Scientist: We start with a nanobody against holo-[acyl-carrier-protein] synthase from Myxococcia, possibly just one domain of it.

The target sequence is: MRGIGTDIVDVRRLSRSMRRQASFVEMVFSENERRFCDAQPRPDRHYAARFAAKEAFLKALGMGVFGGVALREIEVVREPGGASLLRLGPTAAAALRQAGGDHPLLSLSHQREMALAFVVVP

The starting binder is: QVQLQESGGGLVQPGGSLRLSCSASGSSFSSFNFGWYRQALGKQRELVANILSNGNTYYIDSVKGRFTISRDNAKNMVYLQMNSLKPEDTAVYFCNANKWRENSPYDMEEYWGQGTQVTVSS

This is the structural model for those sequences.
């Protein structure tokens, strides 16, 4: 096991950030993620879960948002069966390989106005 | 504090080229991420391309292979080379600068230019 990371996101706090900062959504989320979230009854919950997943992934690698990996490259993808996976762009994949990891594992949870993500890098 | 000024917009025929420039004044140019956004009449503003402080770039699918974003840290300039222009590229193009606030993954410093019009028409 190369690392683990977890993150808890206040849905309302994230929603405020997204409204106040026009570029936040485009810098953090891929077009696919935006399309998925905006199609849901409560888009803000799904955005918060994805933000938590990106942060958890970086924590699992001992990195932060300042480390040069674009958050949009750490993409949450939903499988046909309803499970969520991480799909990595080139910079994020290189960071994962540099840490000696492969195929990160993701688990998401939500309750009330909180979203949680847990990432394992085996 | 950063101030942004775009230039290089204009009228061009389909298949033509334009180079947009964004001059940034203020502190810490090299620490900012930059992006070009566009807004067509009656549409929402959309990301076109961005370039991170580490030089990594991203493009939306509709412009890949036709547009190139670049930055010159010595001159405090950001560029968008637009080739093979199409009528659907017609929009006001905006320069954006952003960076994460230290110790706050929810907050960005964000600055916008006034925009420059690009019109692709025969």
């Amino acid at each position: 096991m190369r690392g683990i990371g977890t993150d808890i996101v206040d849905v309302r706090r994230l929603s405020r950030s997204m409204r106040r900062q026009a570029s936040f959504v485009e810098m953090v989320f891929s077009e696919n993620e935006r399309r998925f979230c905006d199609a849901q009854p409560r888009p803000d919950r799904h955005y918060a879960a994805r933000f938590a997943a990106k942060e958890a992934f970086l924590k699992a690698l001992g990195m932060g948002v300042f480390g040069g990996v674009a958050l949009r490259e750490i993409e949450v993808v939903r499988e046909p069966g309803g499970a969520s996976l991480l799909r990595l762009g080139p910079t994020a994949a290189a960071a994962l390989r540099q840490a000696g990891g492969d195929h990160p594992l993701l688990s998401l949870s939500h309750q009330r106005e909180m979203a949680l993500a847990f990432v394992v890098v085996p | 504090q950063v101030q942004l000024q775009e230039s290089g917009g204009g009228l061009v025929q389909p298949g033509g080229s334009l180079r947009l420039s964004c001059s940034a004044s203020g502190s810490s140019f090299s620490s900012f991420n930059f992006g070009w956004y566009r807004q067509a009449l009656g549409k929402q503003r959309e990301l076109v391309a961005n370039i991170l402080s580490n030089g990594n770039t991203y493009y939306i699918d509709s412009v890949k292979g036709r547009f190139t974003i670049s930055r010159d840290n010595a001159k405090n300039m950001v560029y968008l080379q637009m080739n093979s222009l199409k009528p659907e590229d017609t929009a006001v193009y905006f320069c954006n600068a952003n960076k994460w606030r230290e110790n706050s993954p929810y907050d960005m410093e964000e600055y916008w230019g006034q925009g420059t019009q690009v019109t692709v028409s025969s």

Numbering runs sequentially along each chain, with no antibody scheme. How does the binder sit?

Colleague: The structures are computed, so every effect on binding is a prediction too. In the binder's CDR3 loop, Trp100 rests on a hydrophobic patch of target Phe24, Val28, Val65, Phe66 and Leu71, while Tyr106 through Glu110 reach the region around target Ser17 to Ser23. CDR2 meets target Gly68, Ala70 and Arg72, CDR1 touches target Met27, and the framework covers target Glu26. Each variant is built on the best design so far, the reference, and compared with it.

Scientist: Is the Tyr106Arg variant predicted to bind more poorly than the reference?

Colleague: Yes, far more poorly. Tyr106 lies against target Val9, Arg13, Leu14 and Phe51, and its backbone hydrogen-bonds to target Ser17 and Gln21. The variant has no reliable placement, perhaps because positive charge is unwelcome beside target Arg13.

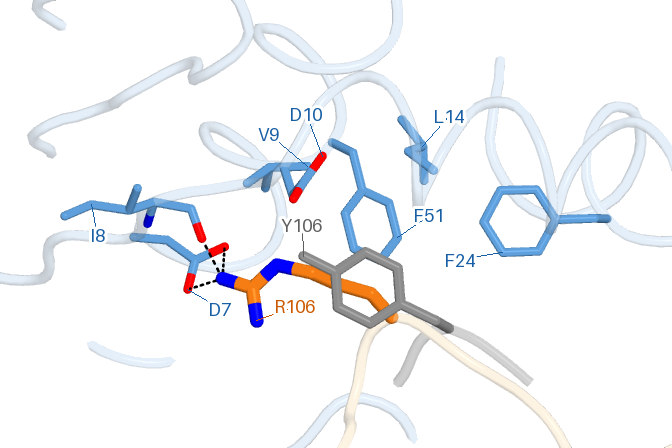
Tyr106Arg near target Val9, Leu14 and Phe51, with the old side chain gray, the new one orange and target residues blue. The close-ups each come from a single predicted structure, whose polar contacts are dashed; a bond that most other predictions lack is treated as absent in the text.

Scientist: How do you rate Tyr58His?

Colleague: Beneficial, most likely, and it becomes the reference. Tyrosine simply leans on target Arg72. Histidine keeps that contact and adds a hydrogen bond, plausibly because an unprotonated ring nitrogen can accept one from arginine.

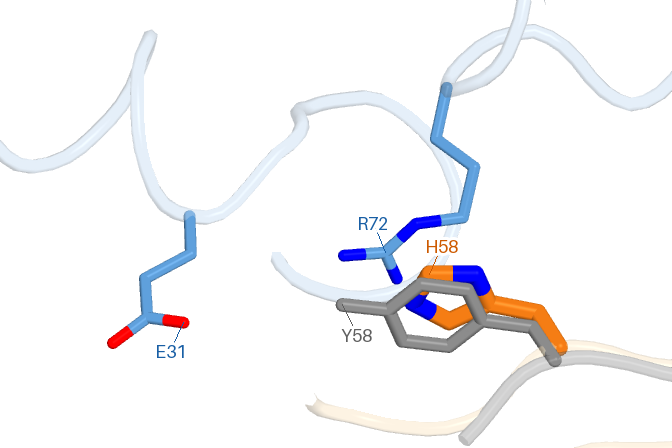
Tyr58His with target Glu31 and Arg72.

Scientist: What would you expect from Tyr106Gly?

Colleague: Expect much weaker binding. Glycine leaves no side chain to meet target Arg13, Leu14 or Phe51, and no convincing complex emerges. Its flexibility may also loosen the backbone that bonds to target Ser17 and Gln21.

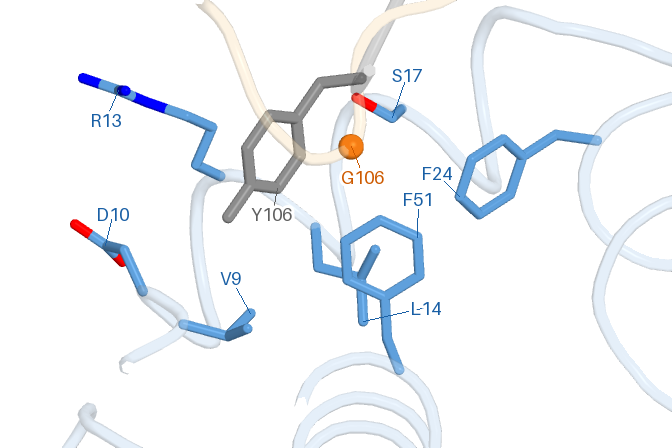
Tyr106Gly with target Arg13, Leu14, Ser17 and Phe51.

Scientist: Does Asn33Thr lower the predicted affinity?

Colleague: Yes, the predicted drop is large. Asn33 in CDR1 sits against target Met27, and with threonine the binder's position becomes uncertain. Branching close to the backbone may fit badly here, though the contact alone doesn't explain so large a loss.

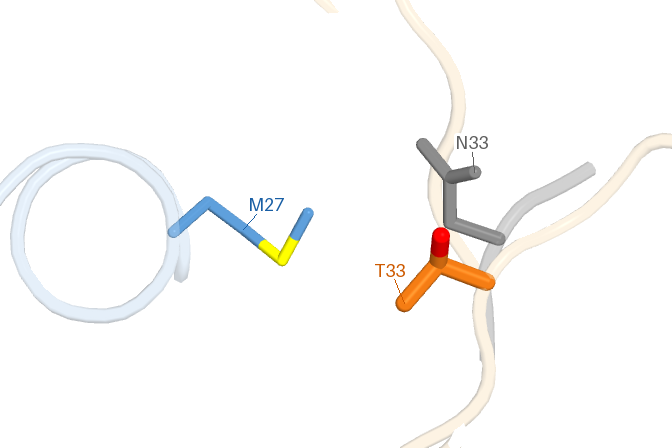
Asn33Thr with target Met27.

Scientist: Rate Glu102Leu for me.

Colleague: Very harmful, by prediction. Glu102 in CDR3 only grazes target Phe66, yet the leucine variant cannot be placed with confidence. The contacts don't account for this.

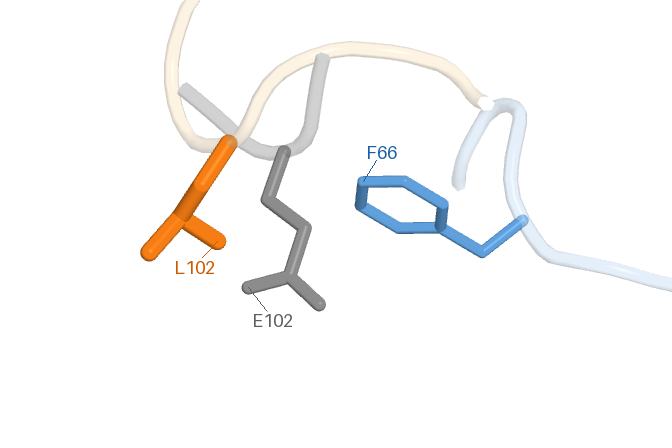
Glu102Leu with target Phe66.

Scientist: What should I expect with Glu110Asp?

Colleague: Expect far weaker binding, with no dependable bound arrangement. Glu110 touches target Gln21 and hydrogen-bonds to the backbone of target Ala22 and Ser23, as well as that serine's side chain. Aspartate keeps the charge but is a carbon shorter, so reach probably matters.

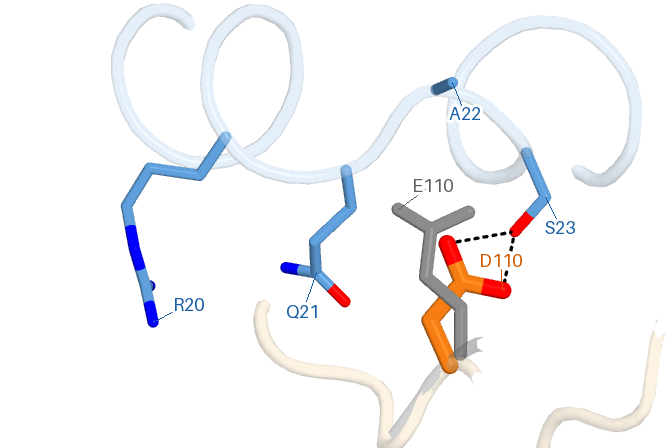
Glu110Asp with target Gln21, Ala22 and Ser23.

Scientist: Would Met108Tyr be expected to bind less well than the reference?

Colleague: Yes, much less well in the prediction. Methionine nestles against target Phe24 and Met27. Tyrosine keeps the Phe24 contact and the backbone bond to target Gln21, and adds a hydrogen bond to target Ser23, but leaves Met27. Despite some gains elsewhere, binder Trp100 loses target Leu71, and binder Tyr106 loses target Phe51 and Gln21. The rigid ring may be displacing the loop.

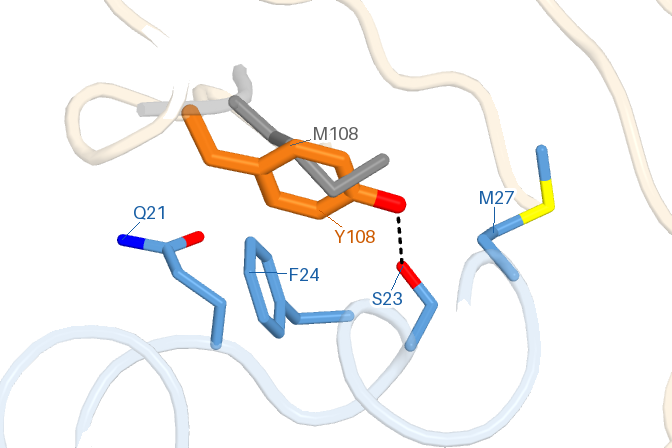
Met108Tyr with target Gln21, Ser23, Phe24 and Met27.

Scientist: How does Asp107Gly rate?

Colleague: Most likely very harmful, as modelling finds no clear way for it to sit. Asp107 forms a salt bridge with target Arg20 in the starting design, but only brushes target Arg20 and Gln21 in the reference. Such light contact doesn't explain the loss, so it may also help shape CDR3.

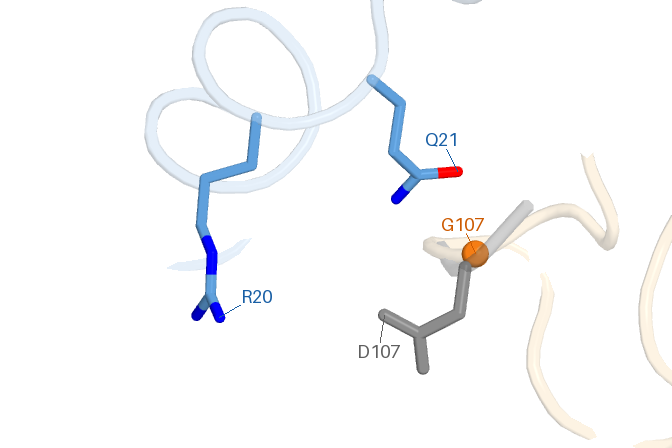
Asp107Gly with target Arg20 and Gln21.

Scientist: What would Leu52Val do?

Colleague: Expect weaker binding. Leu52 in CDR2 reaches target Ala70, while valine, apparently too short, holds no lasting contact. Added packing between binder Glu110 and target Ser23 doesn't make up for it.

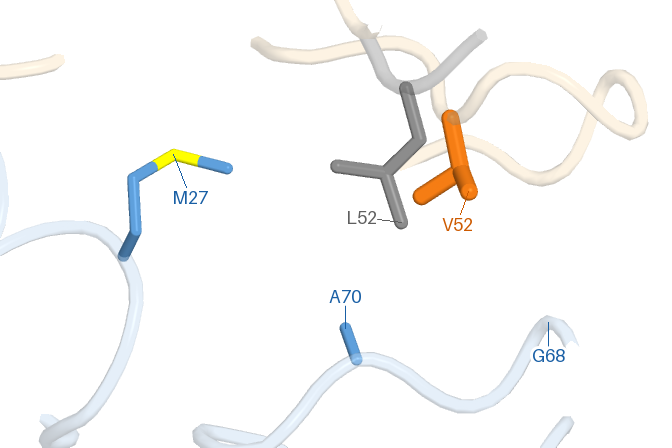
Leu52Val with target Met27, Gly68 and Ala70.

Scientist: Is Tyr106Lys modelled as a poorer binder than the reference?

Colleague: Yes, predicted binding falls sharply, and no trustworthy pose remains. Like arginine, lysine gives up the ring lying on target Leu14 and Phe51 and brings positive charge toward target Arg13, so repulsion is again plausible.

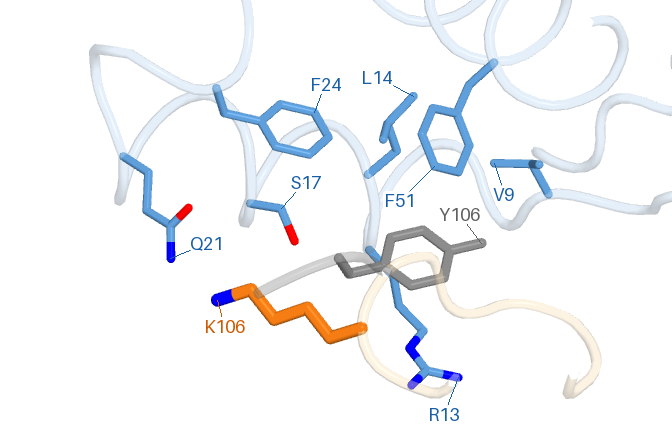
Tyr106Lys with target Arg13, Leu14 and Phe51.

Scientist: What is your rating of Asp107Lys?

Colleague: Predicted to be very harmful, with the binder's placement unresolved. Reversing the charge near target Arg20 could hurt, but glycine fares badly too, so losing aspartate may be the main cost.

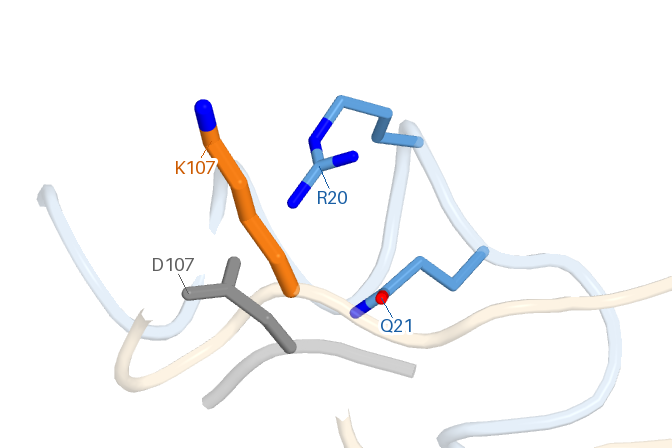
Asp107Lys, laid onto the reference's pose, with target Arg20 and Gln21.

Scientist: What do you expect if the change is Asp107Ser?

Colleague: Expect much weaker binding, again without a well-defined complex. A small polar side chain seems insufficient. These replacements all remove the carboxylate, which may attract target Arg20 or stabilize the loop.

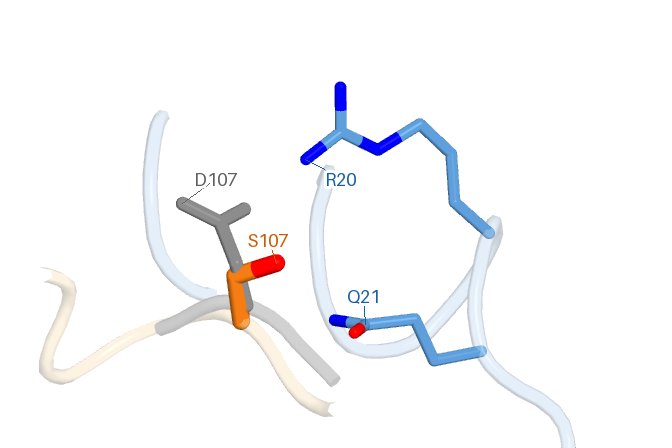
Asp107Ser with target Arg20 and Gln21.

Scientist: Is Leu52Tyr predicted to bind more poorly than the reference?

Colleague: No, it is predicted to bind more strongly, and it joins His58 in the reference. Tyrosine retains leucine's contact with target Ala70 and extends to target Met27, while binder Tyr106 regains target Val9. Together with the valine result, this suggests that the position rewards reach.

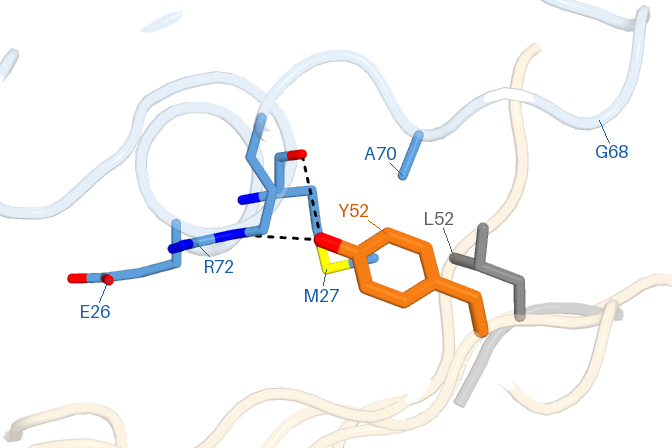
Leu52Tyr with target Met27, Ala70 and Arg72.

Scientist: How would you rate Trp100Phe?

Colleague: Neutral, most likely, so tryptophan stays. Phenylalanine loses target Val65 but still covers target Phe24, Val28, Phe66 and Leu71, and some hydrogen bonds rearrange elsewhere. A smaller aromatic ring appears adequate for this hydrophobic patch.

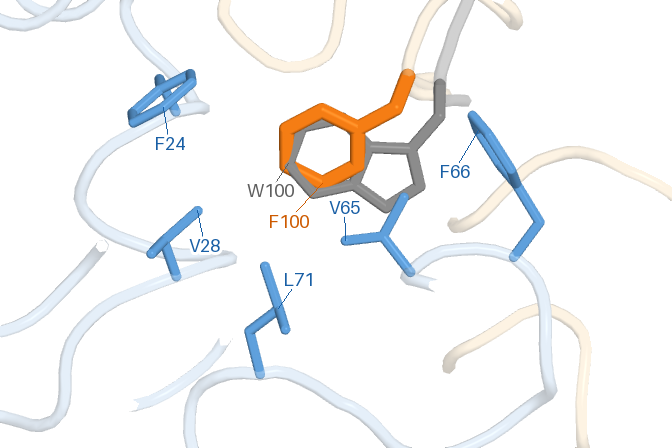
Trp100Phe with target Phe24, Val28, Val65, Phe66 and Leu71.

Scientist: What would you expect from His58Lys?

Colleague: Expect weaker binding. In the current reference, histidine hydrogen-bonds to target Glu31 and Arg72. Lysine finds no stable partner, possibly because that arginine repels it. Its CDR2 neighbors Tyr52, Asn54 and Asn56 also lose their contacts with target Ala70, Gly68 and Thr91, respectively.

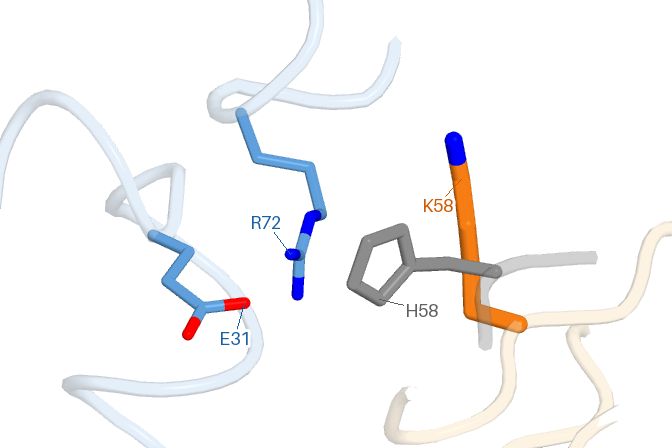
His58Lys with target Glu31 and Arg72.

Scientist: Does Asn56Ser weaken the predicted binding?

Colleague: No, predicted binding is stronger, and the change is carried forward. Asparagine hydrogen-bonds to target Thr91, whereas serine only skims target Glu73 and Thr91. Binder Asn50, however, gains a hydrogen bond to the backbone of target Glu26. The smaller residue may let CDR2 settle better, but its own contacts don't explain the gain.

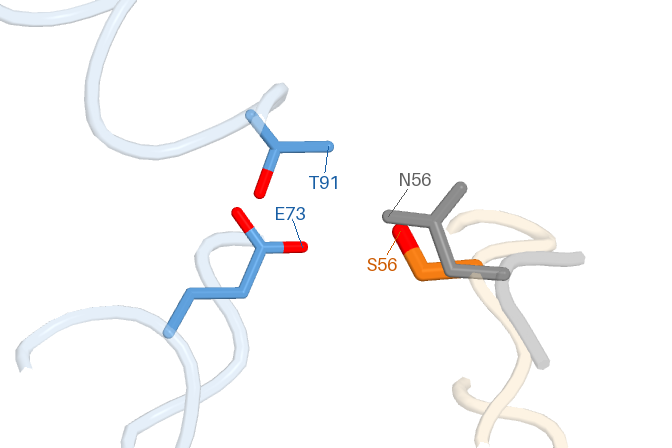
Asn56Ser with target Glu73 and Thr91.

Scientist: How do you rate Tyr106Glu?

Colleague: Neutral, by prediction, and tyrosine stays. Glutamate gives up packing against target Val9 and Leu14 and approaches the like charge of target Asp7. But it keeps target Phe51 and the backbone bond to target Ser17, and forms a salt bridge with target Arg13. That bridge may offset the lost ring, something glycine, arginine and lysine cannot offer.

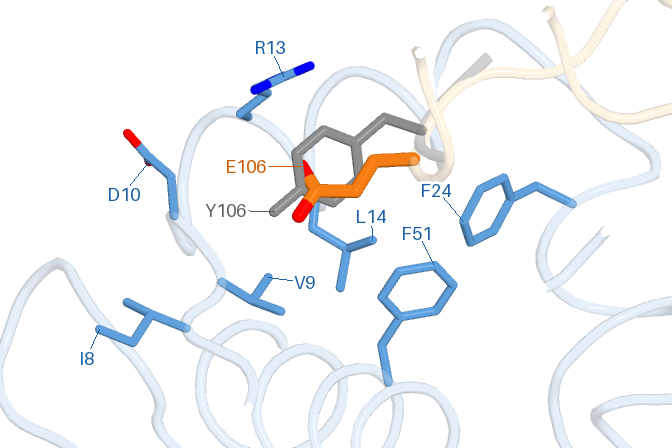
Tyr106Glu with target Val9, Arg13, Leu14 and Phe51.

Scientist: What should I expect with Arg101Leu?

Colleague: Expect roughly unchanged binding, so arginine is retained. It makes only glancing contact with target Phe66, and leucine makes none that persists, so there seems to be little to lose.

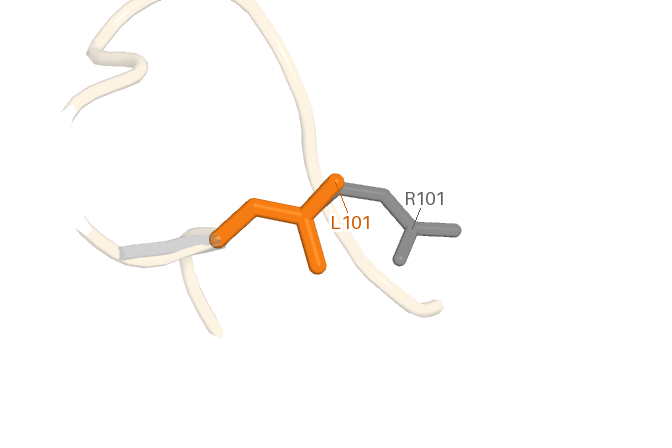
Arg101Leu, with no target residue near enough to be drawn.

Scientist: Which design comes out best overall?

Colleague: Leu52Tyr+Asn56Ser+Tyr58His, which is predicted to bind far better than the start, although confidence in its interface is only moderate. Its sequence is: QVQLQESGGGLVQPGGSLRLSCSASGSSFSSFNFGWYRQALGKQRELVANIYSNGSTHYIDSVKGRFTISRDNAKNMVYLQMNSLKPEDTAVYFCNANKWRENSPYDMEEYWGQGTQVTVSS

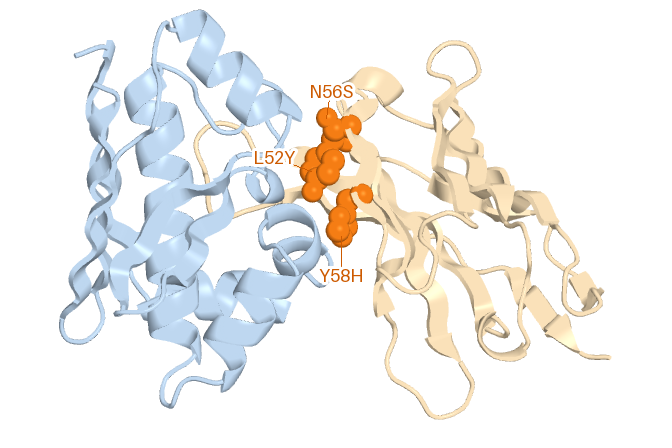
The whole final complex, with the target pale blue, the binder pale orange and the Leu52Tyr+Asn56Ser+Tyr58His side chains as orange spheres.

Scientist: So what does this target want from a binder?

Colleague: The predictions favor a CDR3 with an aromatic ring at position 100 for the patch around target Phe24 and Phe66, and a flexible methionine at 108 against target Phe24 and Met27. Binder position 106 takes tyrosine for packing or glutamate for pairing with target Arg13. They also favor keeping binder Asp107 near target Arg20, and Glu110 for its reach to target Ala22 and Ser23.

In CDR2, where the gains arise, they favor a large aromatic at 52: in the final model, Tyr52 spans target Met27, Ala70 and Arg72, hydrogen-bonding to that methionine's backbone and to the arginine. A small serine suits binder position 56, and histidine at 58 gives target Arg72 another hydrogen-bonding partner.

On the binder, the predictions argue against positive charge at 58, 106 or 107, glycine at 106, glycine or serine at 107, shorter side chains at 52 or 110, and tyrosine at 108. They also favor leaving Asn33 and Glu102 alone, since even a residue with little target contact can be costly to change.